The target was biogenesis of lysosome-related organelles complex 1 subunit 7, from Spirurina.

Target sequence: MAESSPDEVVDNGDMLLSDGIMGIIQPAIERLDSQVHAARASQYTLNMHIRELAQYLKEILEEQQAPYDLDLYVRKLDDSKKRVTAIGNVLQNVHDRLSRLQRNIARQAYQQKQRIIQPVPSPPNR

Starting minibinder sequence: IEKAKKAIEKVIEAHEKNKKLIEKIIKELKKSMKESDDDDSEEEEEVIETLLKNPEEISDDLQEAKEELEKL

Predicted starting complex, target first:
Amino acid sequence: MAESSPDEVVDNGDMLLSDGIMGIIQPAIERLDSQVHAARASQYTLNMHIRELAQYLKEILEEQQAPYDLDLYVRKLDDSKKRVTAIGNVLQNVHDRLSRLQRNIARQAYQQKQRIIQPVPSPPNR
Amino acid sequence: IEKAKKAIEKVIEAHEKNKKLIEKIIKELKKSMKESDDDDSEEEEEVIETLLKNPEEISDDLQEAKEELEKL
Repeated sequence: MAESSPDEVVDNGDMLLSDGIMGIIQPAIERLDSQVHAARASQYTLNMHIRELAQYLKEILEEQQAPYDLDLYVRKLDDSKKRVTAIGNVLQNVHDRLSRLQRNIARQAYQQKQRIIQPVPSPPNR
Repeated sequence: IEKAKKAIEKVIEAHEKNKKLIEKIIKELKKSMKESDDDDSEEEEEVIETLLKNPEEISDDLQEAKEELEKL
């Protein structure tokens, strides 16, 4: 029943286009995904510090009776938070695209192995 | 006041780290564009532009805030 199993898997001694593409693209995807993850963690830390600063500025405005230009900088910090969010959205988009690419590459590699494993069509369900 | 000055220093330091990470991402995106030859180049240019512009604008705003806080 599974006697023609992949135990006789033939290595891709022949150069496969999919294998060549995976050798170049997969490491780049992994590096980029790791960098995206690190950047998002760093953004979380940055946002926490921005919120802390904004709180301190608001306390200064309330404590000091004269409204200095600190209100301008509270607004600029709010804009900075929006820009960090936009960067995070872009990084999420990059992550989603990398995930799709990684699945496509894995699917192509699986299909390549199926073809090589069965250089003679053993199962008729090809 | 002093708490705010310390907080702005923390924000600037965290932003510089984040900016460096984003610069690495831009480099890898440019390499990926050369190797993959995808037809998503228009979307990737928008991504790269956002990754370049937003950190610089944040840096400018943070530097201005630091200078004003130092005057207090």

Every structure and binding outcome described here was computed rather than measured.

## Mutant 1: p.Ala14Lys and p.Leu62Trp

In the starting binder, Ala14 lay against target Leu46, and Leu62 grazed target Leu77. The predicted verdict on p.Ala14Lys with p.Leu62Trp was reduced binding, so the starting design was kept. The mutant could not be placed reliably on the target. A charge beside a leucine or a bulky ring in a tight space could each have been responsible.

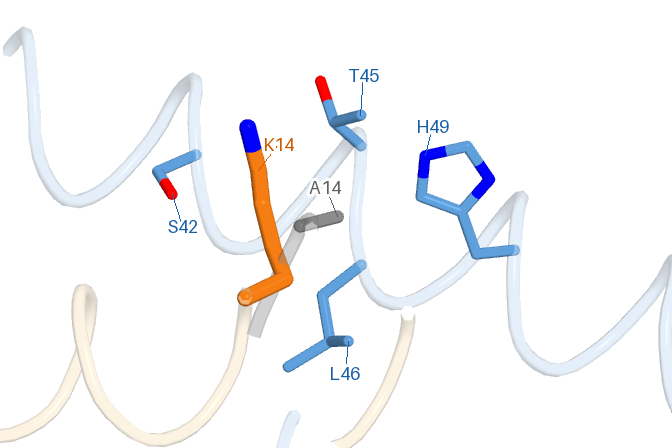
The p.Ala14Lys site near target Leu46 and His49, with the old side chain gray, the new one orange and target residues blue. Each close-up shows one of several predicted models, with close polar atoms joined by dashes; the text follows the consensus of the predictions, so the two can differ.

## Mutant 2: p.Ile1Glu and p.Val47Ala

Binder Ile1 touched target Ile60, while Val47 met target Val90 and Val94. The computed effect of p.Ile1Glu with p.Val47Ala on binding was essentially null, and neither was retained. Glu1 only brushed target Ile60, and Ala47 only brushed Val90. Binder Leu29 now reached target Val94, perhaps making up for some lost hydrophobic contact.

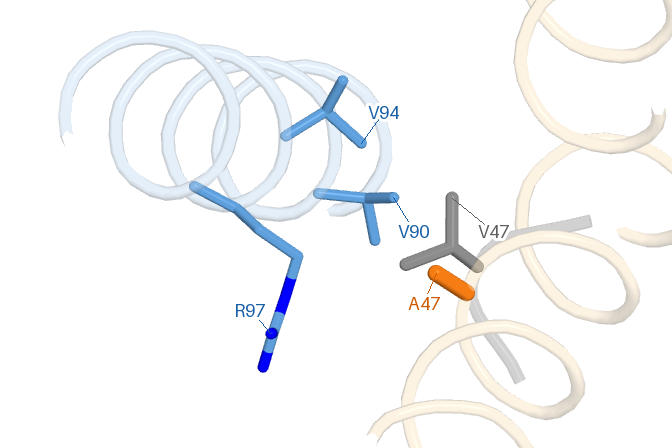
The p.Val47Ala site beside target Val90, Val94 and Arg97.

## Mutant 3: p.Ile8Val and p.Leu72Ile

Binder Ile8 rested on target Leu53, and Leu72 on target Tyr68 and Leu70. With p.Ile8Val and p.Leu72Ile, the binder's modelled hold on the target was about the same, and the starting design remained the best so far. Both new residues kept the old partners, suggesting that these sites tolerated exchanges between similar aliphatic side chains.

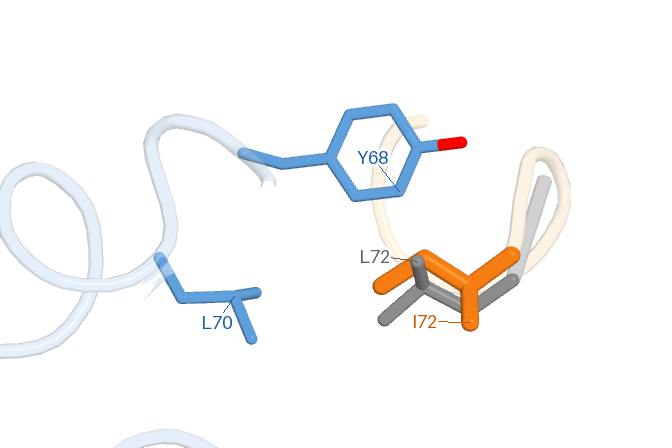
The p.Leu72Ile site beside target Tyr68 and Leu70.

## Mutant 4: p.Val47Met and p.Asp61Asn

Binder Val47 touched target Val90 and Val94, and Asp61 formed a salt bridge with target Arg83. When p.Val47Met and p.Asp61Asn were introduced, predicted binding improved, and both were carried forward.

Met47 lay against target Val90 and Asn93. Asn61 gave up the salt bridge but hydrogen-bonded to target Asp79, Ser80 and the backbone of Lys76. An amide can donate hydrogen bonds where a carboxylate cannot, and is not repelled by Asp79. This plausibly helped, although the longer methionine may also have contributed.

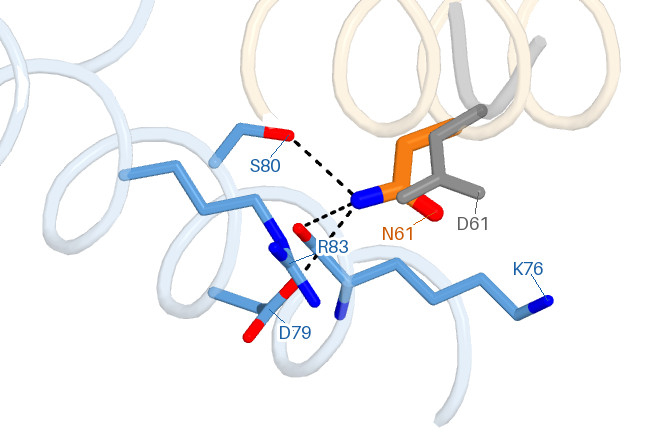
The p.Asp61Asn site among target Lys76, Asp79, Ser80 and Arg83.

## Mutant 5: p.Ile25Arg and p.Met47Pro

Binder Ile25 nestled among target Leu32, Gln35, Val36 and Leu91, while Met47 touched target Val90 and Asn93. Together, p.Ile25Arg and p.Met47Pro were predicted to leave the binder far less able to bind, and were discarded. No reliable bound arrangement emerged. Arginine would put a charge in a largely hydrophobic patch, and proline would interrupt the second helix's backbone hydrogen bonds, so either could have done the damage.

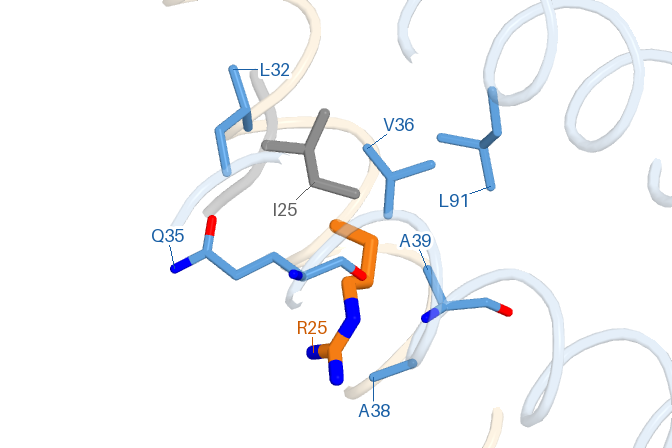
The p.Ile25Arg mutant laid onto the earlier design's pose, near target Leu32, Gln35, Val36 and Leu91.

## Mutant 6: p.Ile25Trp, p.Glu43Asp and p.Leu69Met

Binder Ile25 occupied the patch around target Val36, Glu43 bonded to target Asn93 and Arg97, and Leu69 touched target Leu57. Carrying p.Ile25Trp, p.Glu43Asp and p.Leu69Met, the binder was impaired in predicted binding relative to the best design so far, which was kept.

Trp25 reached target Val94 but lost Leu32 and Leu91. Asp43 made no lasting contact, while Met69 still met target Leu57. An ill-fitting ring or an acid too short to reach Arg97 could explain the decline.

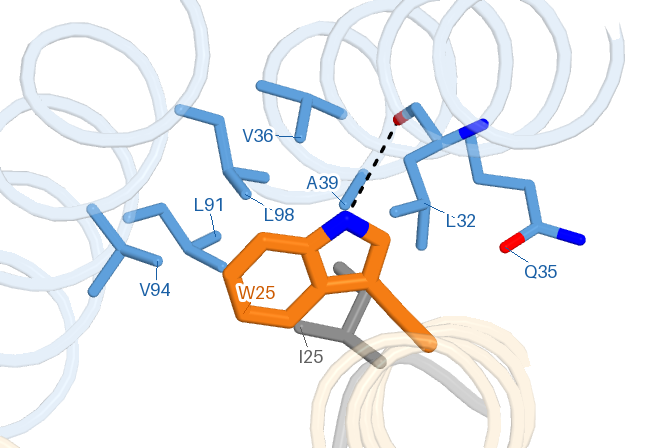
The p.Ile25Trp site among target Leu32, Gln35, Val36, Leu91 and Val94.

## Mutant 7: p.Met33Ala and p.Glu35Lys

Met33 and Glu35, in the binder's first helix, had no consistent contact with the target. The computed verdict on p.Met33Ala with p.Glu35Lys was roughly unchanged binding, and neither was adopted. The replacements also stayed out of the interface, probably explaining why a smaller side chain and a reversed charge mattered little.

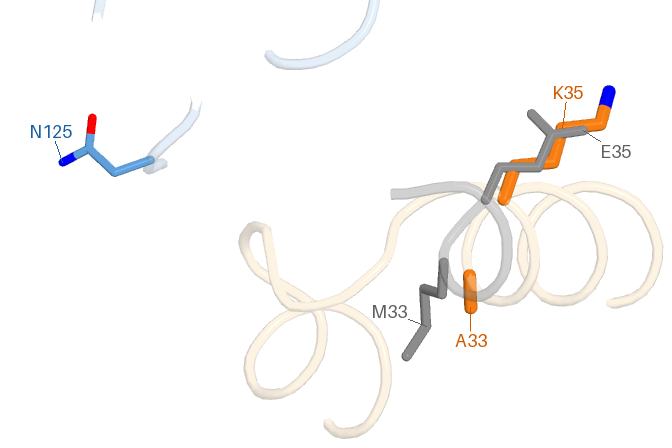
The p.Glu35Lys and p.Met33Ala sites, drawn with target Asn125.

## Mutant 8: p.Ile25Val and p.Met47Glu

Binder Ile25 contacted target Leu32, Gln35, Val36 and Leu91, and Met47 contacted target Val90 and Asn93. The predicted effect of p.Ile25Val with p.Met47Glu on binding was about neutral, so the pair was set aside. Val25 kept only target Gln35 and Val36, while Glu47 touched target Val90 and formed a salt bridge with Arg97. The new charge pair may have offset the reduced packing.

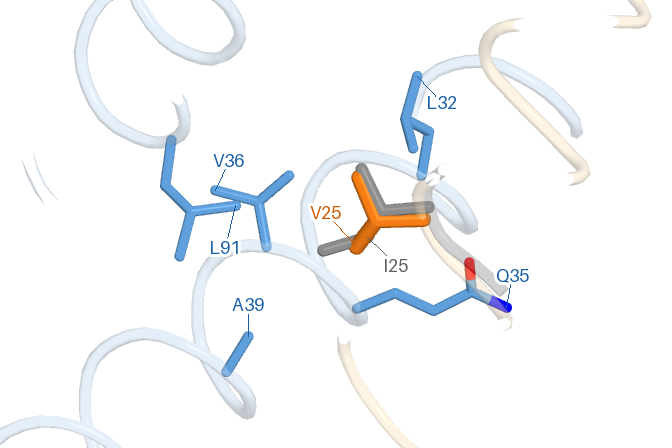
The p.Ile25Val site near target Leu32, Gln35, Val36 and Leu91.

## Mutant 9: p.Leu21Asn, p.Glu64Asp and p.Ala65Val

Binder Leu21 covered target Ala38 and Ala39. Glu64 paired with target Lys76 and touched Tyr73, which binder Ala65 only grazed. With p.Leu21Asn, p.Glu64Asp and p.Ala65Val, the binder's predicted hold was stronger, and all three were retained.

Asn21 kept both alanine contacts and added hydrogen bonds to target Ser42 and the Ala38 backbone. Asp64 preserved the salt bridge, and Val65 pressed against target Tyr73 and Leu77. Binder Asn18 also gained a hydrogen bond to target Gln43. Better polar pairing and fuller packing were both plausible causes.

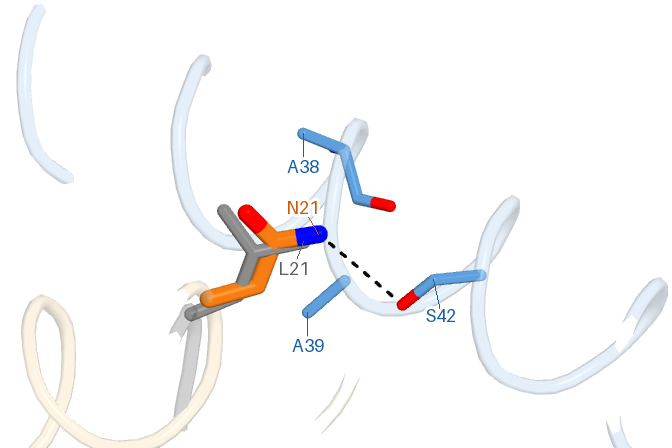
The p.Leu21Asn site beside target Ala38, Ala39 and Ser42.

## Mutant 10: p.Ile25Val and p.Pro55Leu

Binder Ile25 by now touched target Leu32, Gln35 and Val36, and Pro55 sat against target Ile87. When p.Ile25Val and p.Pro55Leu were introduced, modelled binding improved, giving a new best design so far.

Val25 exchanged target Leu32 for Leu91, and Leu55 stayed on Ile87. Removing a proline may have steadied the second helix. However, valine's earlier neutral showing involved a different partner and background, so Leu55 could not be given sole credit.

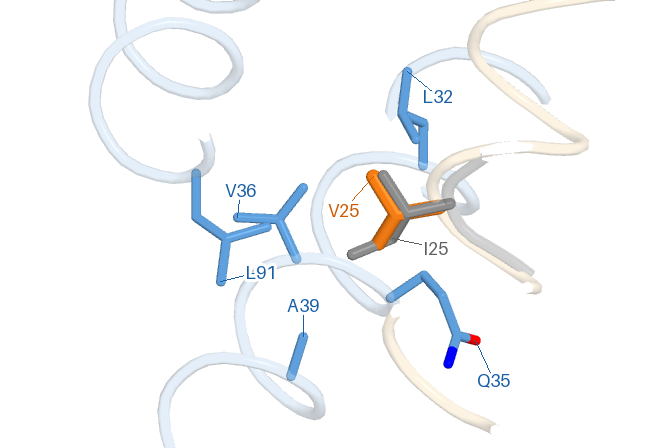
The p.Ile25Val site with target Leu32, Gln35, Val36, Ala39 and Leu91.

## Mutant 11: p.Ile22Val and p.Ile58Leu

Binder Ile22 met target Ile87 and Leu91, and Ile58 met target Ser80, Arg83 and Val84. The combination of p.Ile22Val and p.Ile58Leu was predicted to leave the binder about as able to bind, and was not kept. Val22 lost target Leu91 and Leu58 lost Arg83, but binder Leu62 and Leu69 reached target Ile50 and Leu53, respectively. Packing seemed to have shifted without a net gain.

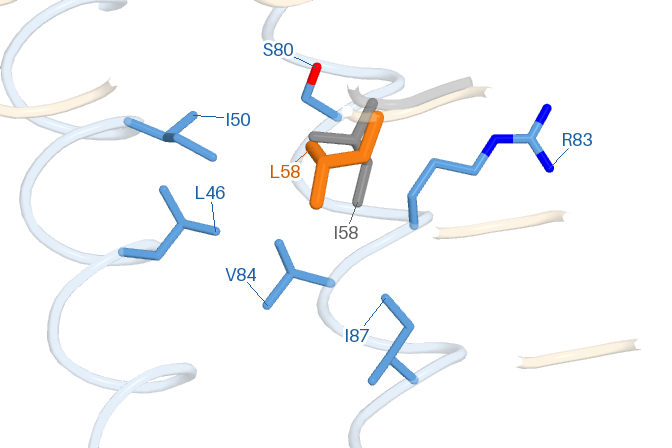
The p.Ile58Leu site near target Ser80, Arg83 and Val84.

## Mutant 12: p.Lys24Ser and p.Glu44Trp

Binder Lys24 leaned on target Gln35, and Glu44 formed a salt bridge with target Arg97. Carrying p.Lys24Ser and p.Glu44Trp, the binder roughly matched the best design so far in predicted binding and did not replace it. Ser24 scarcely reached target Gln35, while Trp44 lay over Val94 and Arg97. The ring's added surface may merely have balanced the lost interactions.

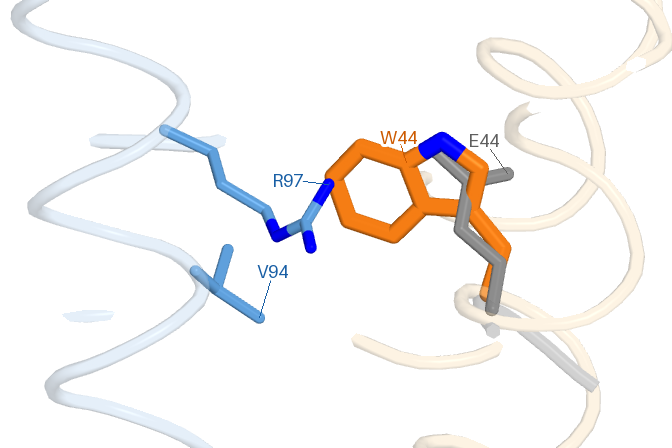
The p.Glu44Trp site beside target Val94 and Arg97.

## Mutant 13: p.Asn21Ile, p.Asn54Asp and p.Glu57Ala

Binder Asn21 hydrogen-bonded to target Ala38 and Ser42. Asn54 hydrogen-bonded to target Arg83, which binder Glu57 also touched. The predicted verdict on p.Asn21Ile, p.Asn54Asp and p.Glu57Ala was reduced binding, and they were dropped.

Ile21 still covered target Ala38 and Ala39, but its side chain could make no hydrogen bonds. Asp54 gained a salt bridge with target Arg83, and Ala57 still touched that arginine. The result fitted a preference for an amide at position 21, although no mutant tested it alone.

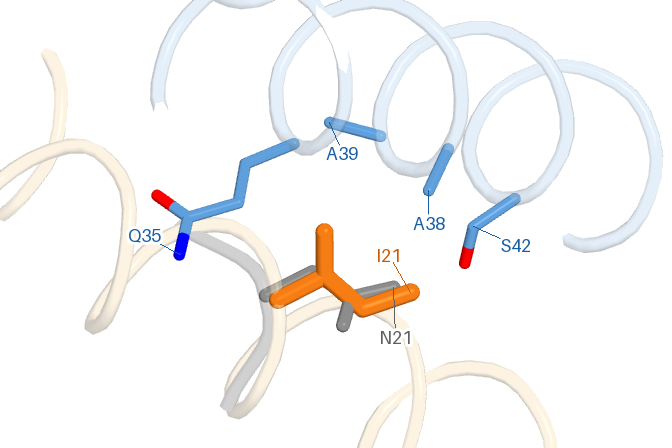
The p.Asn21Ile site near target Gln35, Ala38, Ala39 and Ser42.

## Mutant 14: p.Ile1Met and p.Ile22Val

Binder Ile1 rested on target Ile60, and Ile22 on target Ile87 and Leu91. The computed effect of p.Ile1Met with p.Ile22Val on binding was favorable, and both were carried forward.

Met1 kept target Ile60 and Val22 kept only Ile87, so the local contacts did not explain the gain. Farther away, binder Glu68 gained a hydrogen bond to target Tyr73 and binder Leu72 met target Tyr68, possibly reflecting a small change in how the helices sat.

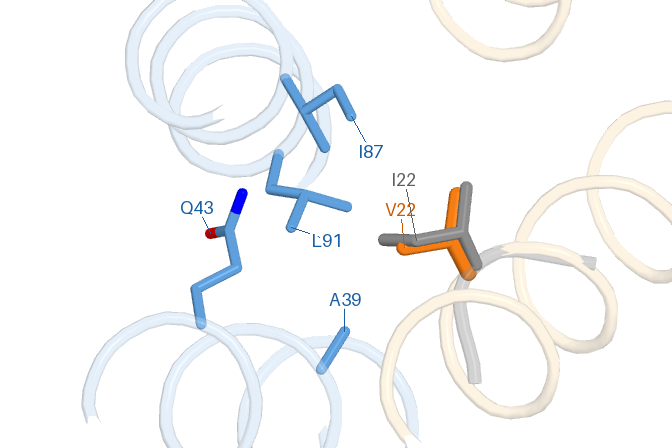
The p.Ile22Val site among target Ala39, Gln43, Ile87 and Leu91.

## Mutant 15: p.Ile26Ala and p.Glu28Ser

Binder Ile26 had no stable partner on the target, and Glu28 lay against target Leu32. With p.Ile26Ala and p.Glu28Ser, the binder's modelled hold was stronger, and both were kept.

Ala26 stayed clear of the target, while Ser28 hydrogen-bonded to target Gln35. Trading a charge beside a leucine for a small hydrogen-bonding group may have helped, as may alanine's strong preference for helices.

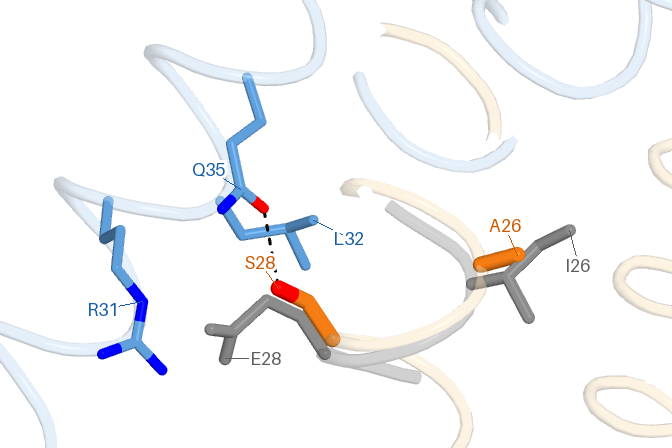
The p.Glu28Ser and p.Ile26Ala sites, drawn with target Arg31, Leu32 and Gln35.

## Mutant 16: p.Glu57Gln and p.Glu68Arg

Binder Glu57 touched target Arg83, and Glu68 hydrogen-bonded to target Tyr73. When p.Glu57Gln and p.Glu68Arg were introduced, predicted binding stayed about the same, and neither was retained. Gln57 remained on target Arg83. Arg68 still touched target Tyr73 but exchanged the hydrogen bond for a salt bridge with target Asp69, apparently an even trade.

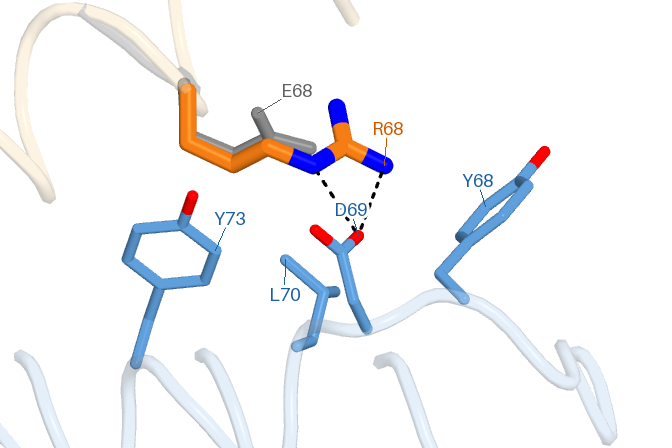
The p.Glu68Arg site near target Tyr68, Asp69, Leu70 and Tyr73.

## The final design and the target's preferences

Mutant 15 was the best design overall, with predicted binding far better than at the start and a confidently modelled interface.

Final sequence: MEKAKKAIEKVIEAHEKNKKNVEKVAKSLKKSMKESDDDDSEEEEEMIETLLKNLEEISDNLQDVKEELEKL

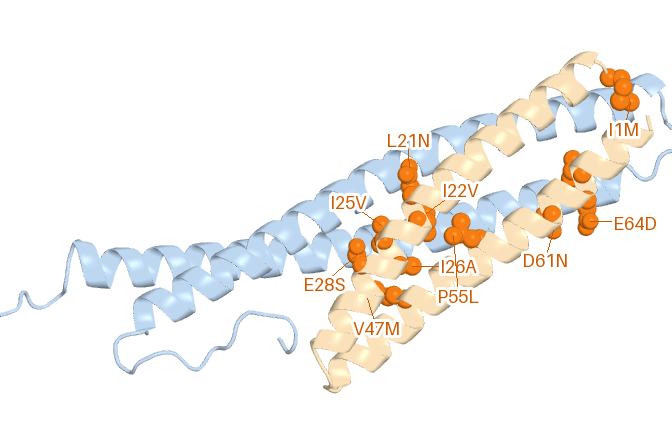
The final complex, with the target pale blue, the binder pale orange and side chains that differ from the start as orange spheres.

The predictions favored aliphatic side chains along the target's hydrophobic helical faces. In the binder's first helix, Ala7, Ile8, Val11 and Ala14 lined the stretch from target Leu46 to Tyr56, while Val22 and Val25 met target Ile87, Val36 and Leu91. In the second, Met47, Leu51, Leu55, Ile58 and Val65 followed the target from Val94 back to Tyr73.

Where the target offered polar groups, the predictions favored compact, neutral hydrogen-bonding partners: binder Asn18 and Asn21 around target Ser42, Ser28 at target Gln35, and Asn61 at target Asp79 and Ser80. Acids suited the target's basic residues, with binder Glu43 reaching Arg97 and binder Asp64 pairing with Lys76.

The predictions argued against arginine or tryptophan at binder position 25, proline within the second helix, a hydrophobic residue at 21, a shortened acid at 43, and lysine at 14 combined with tryptophan at 62. An added salt bridge did not ensure a predicted gain. Because every mutant combined several mutations, these preferences for individual positions remained inferences.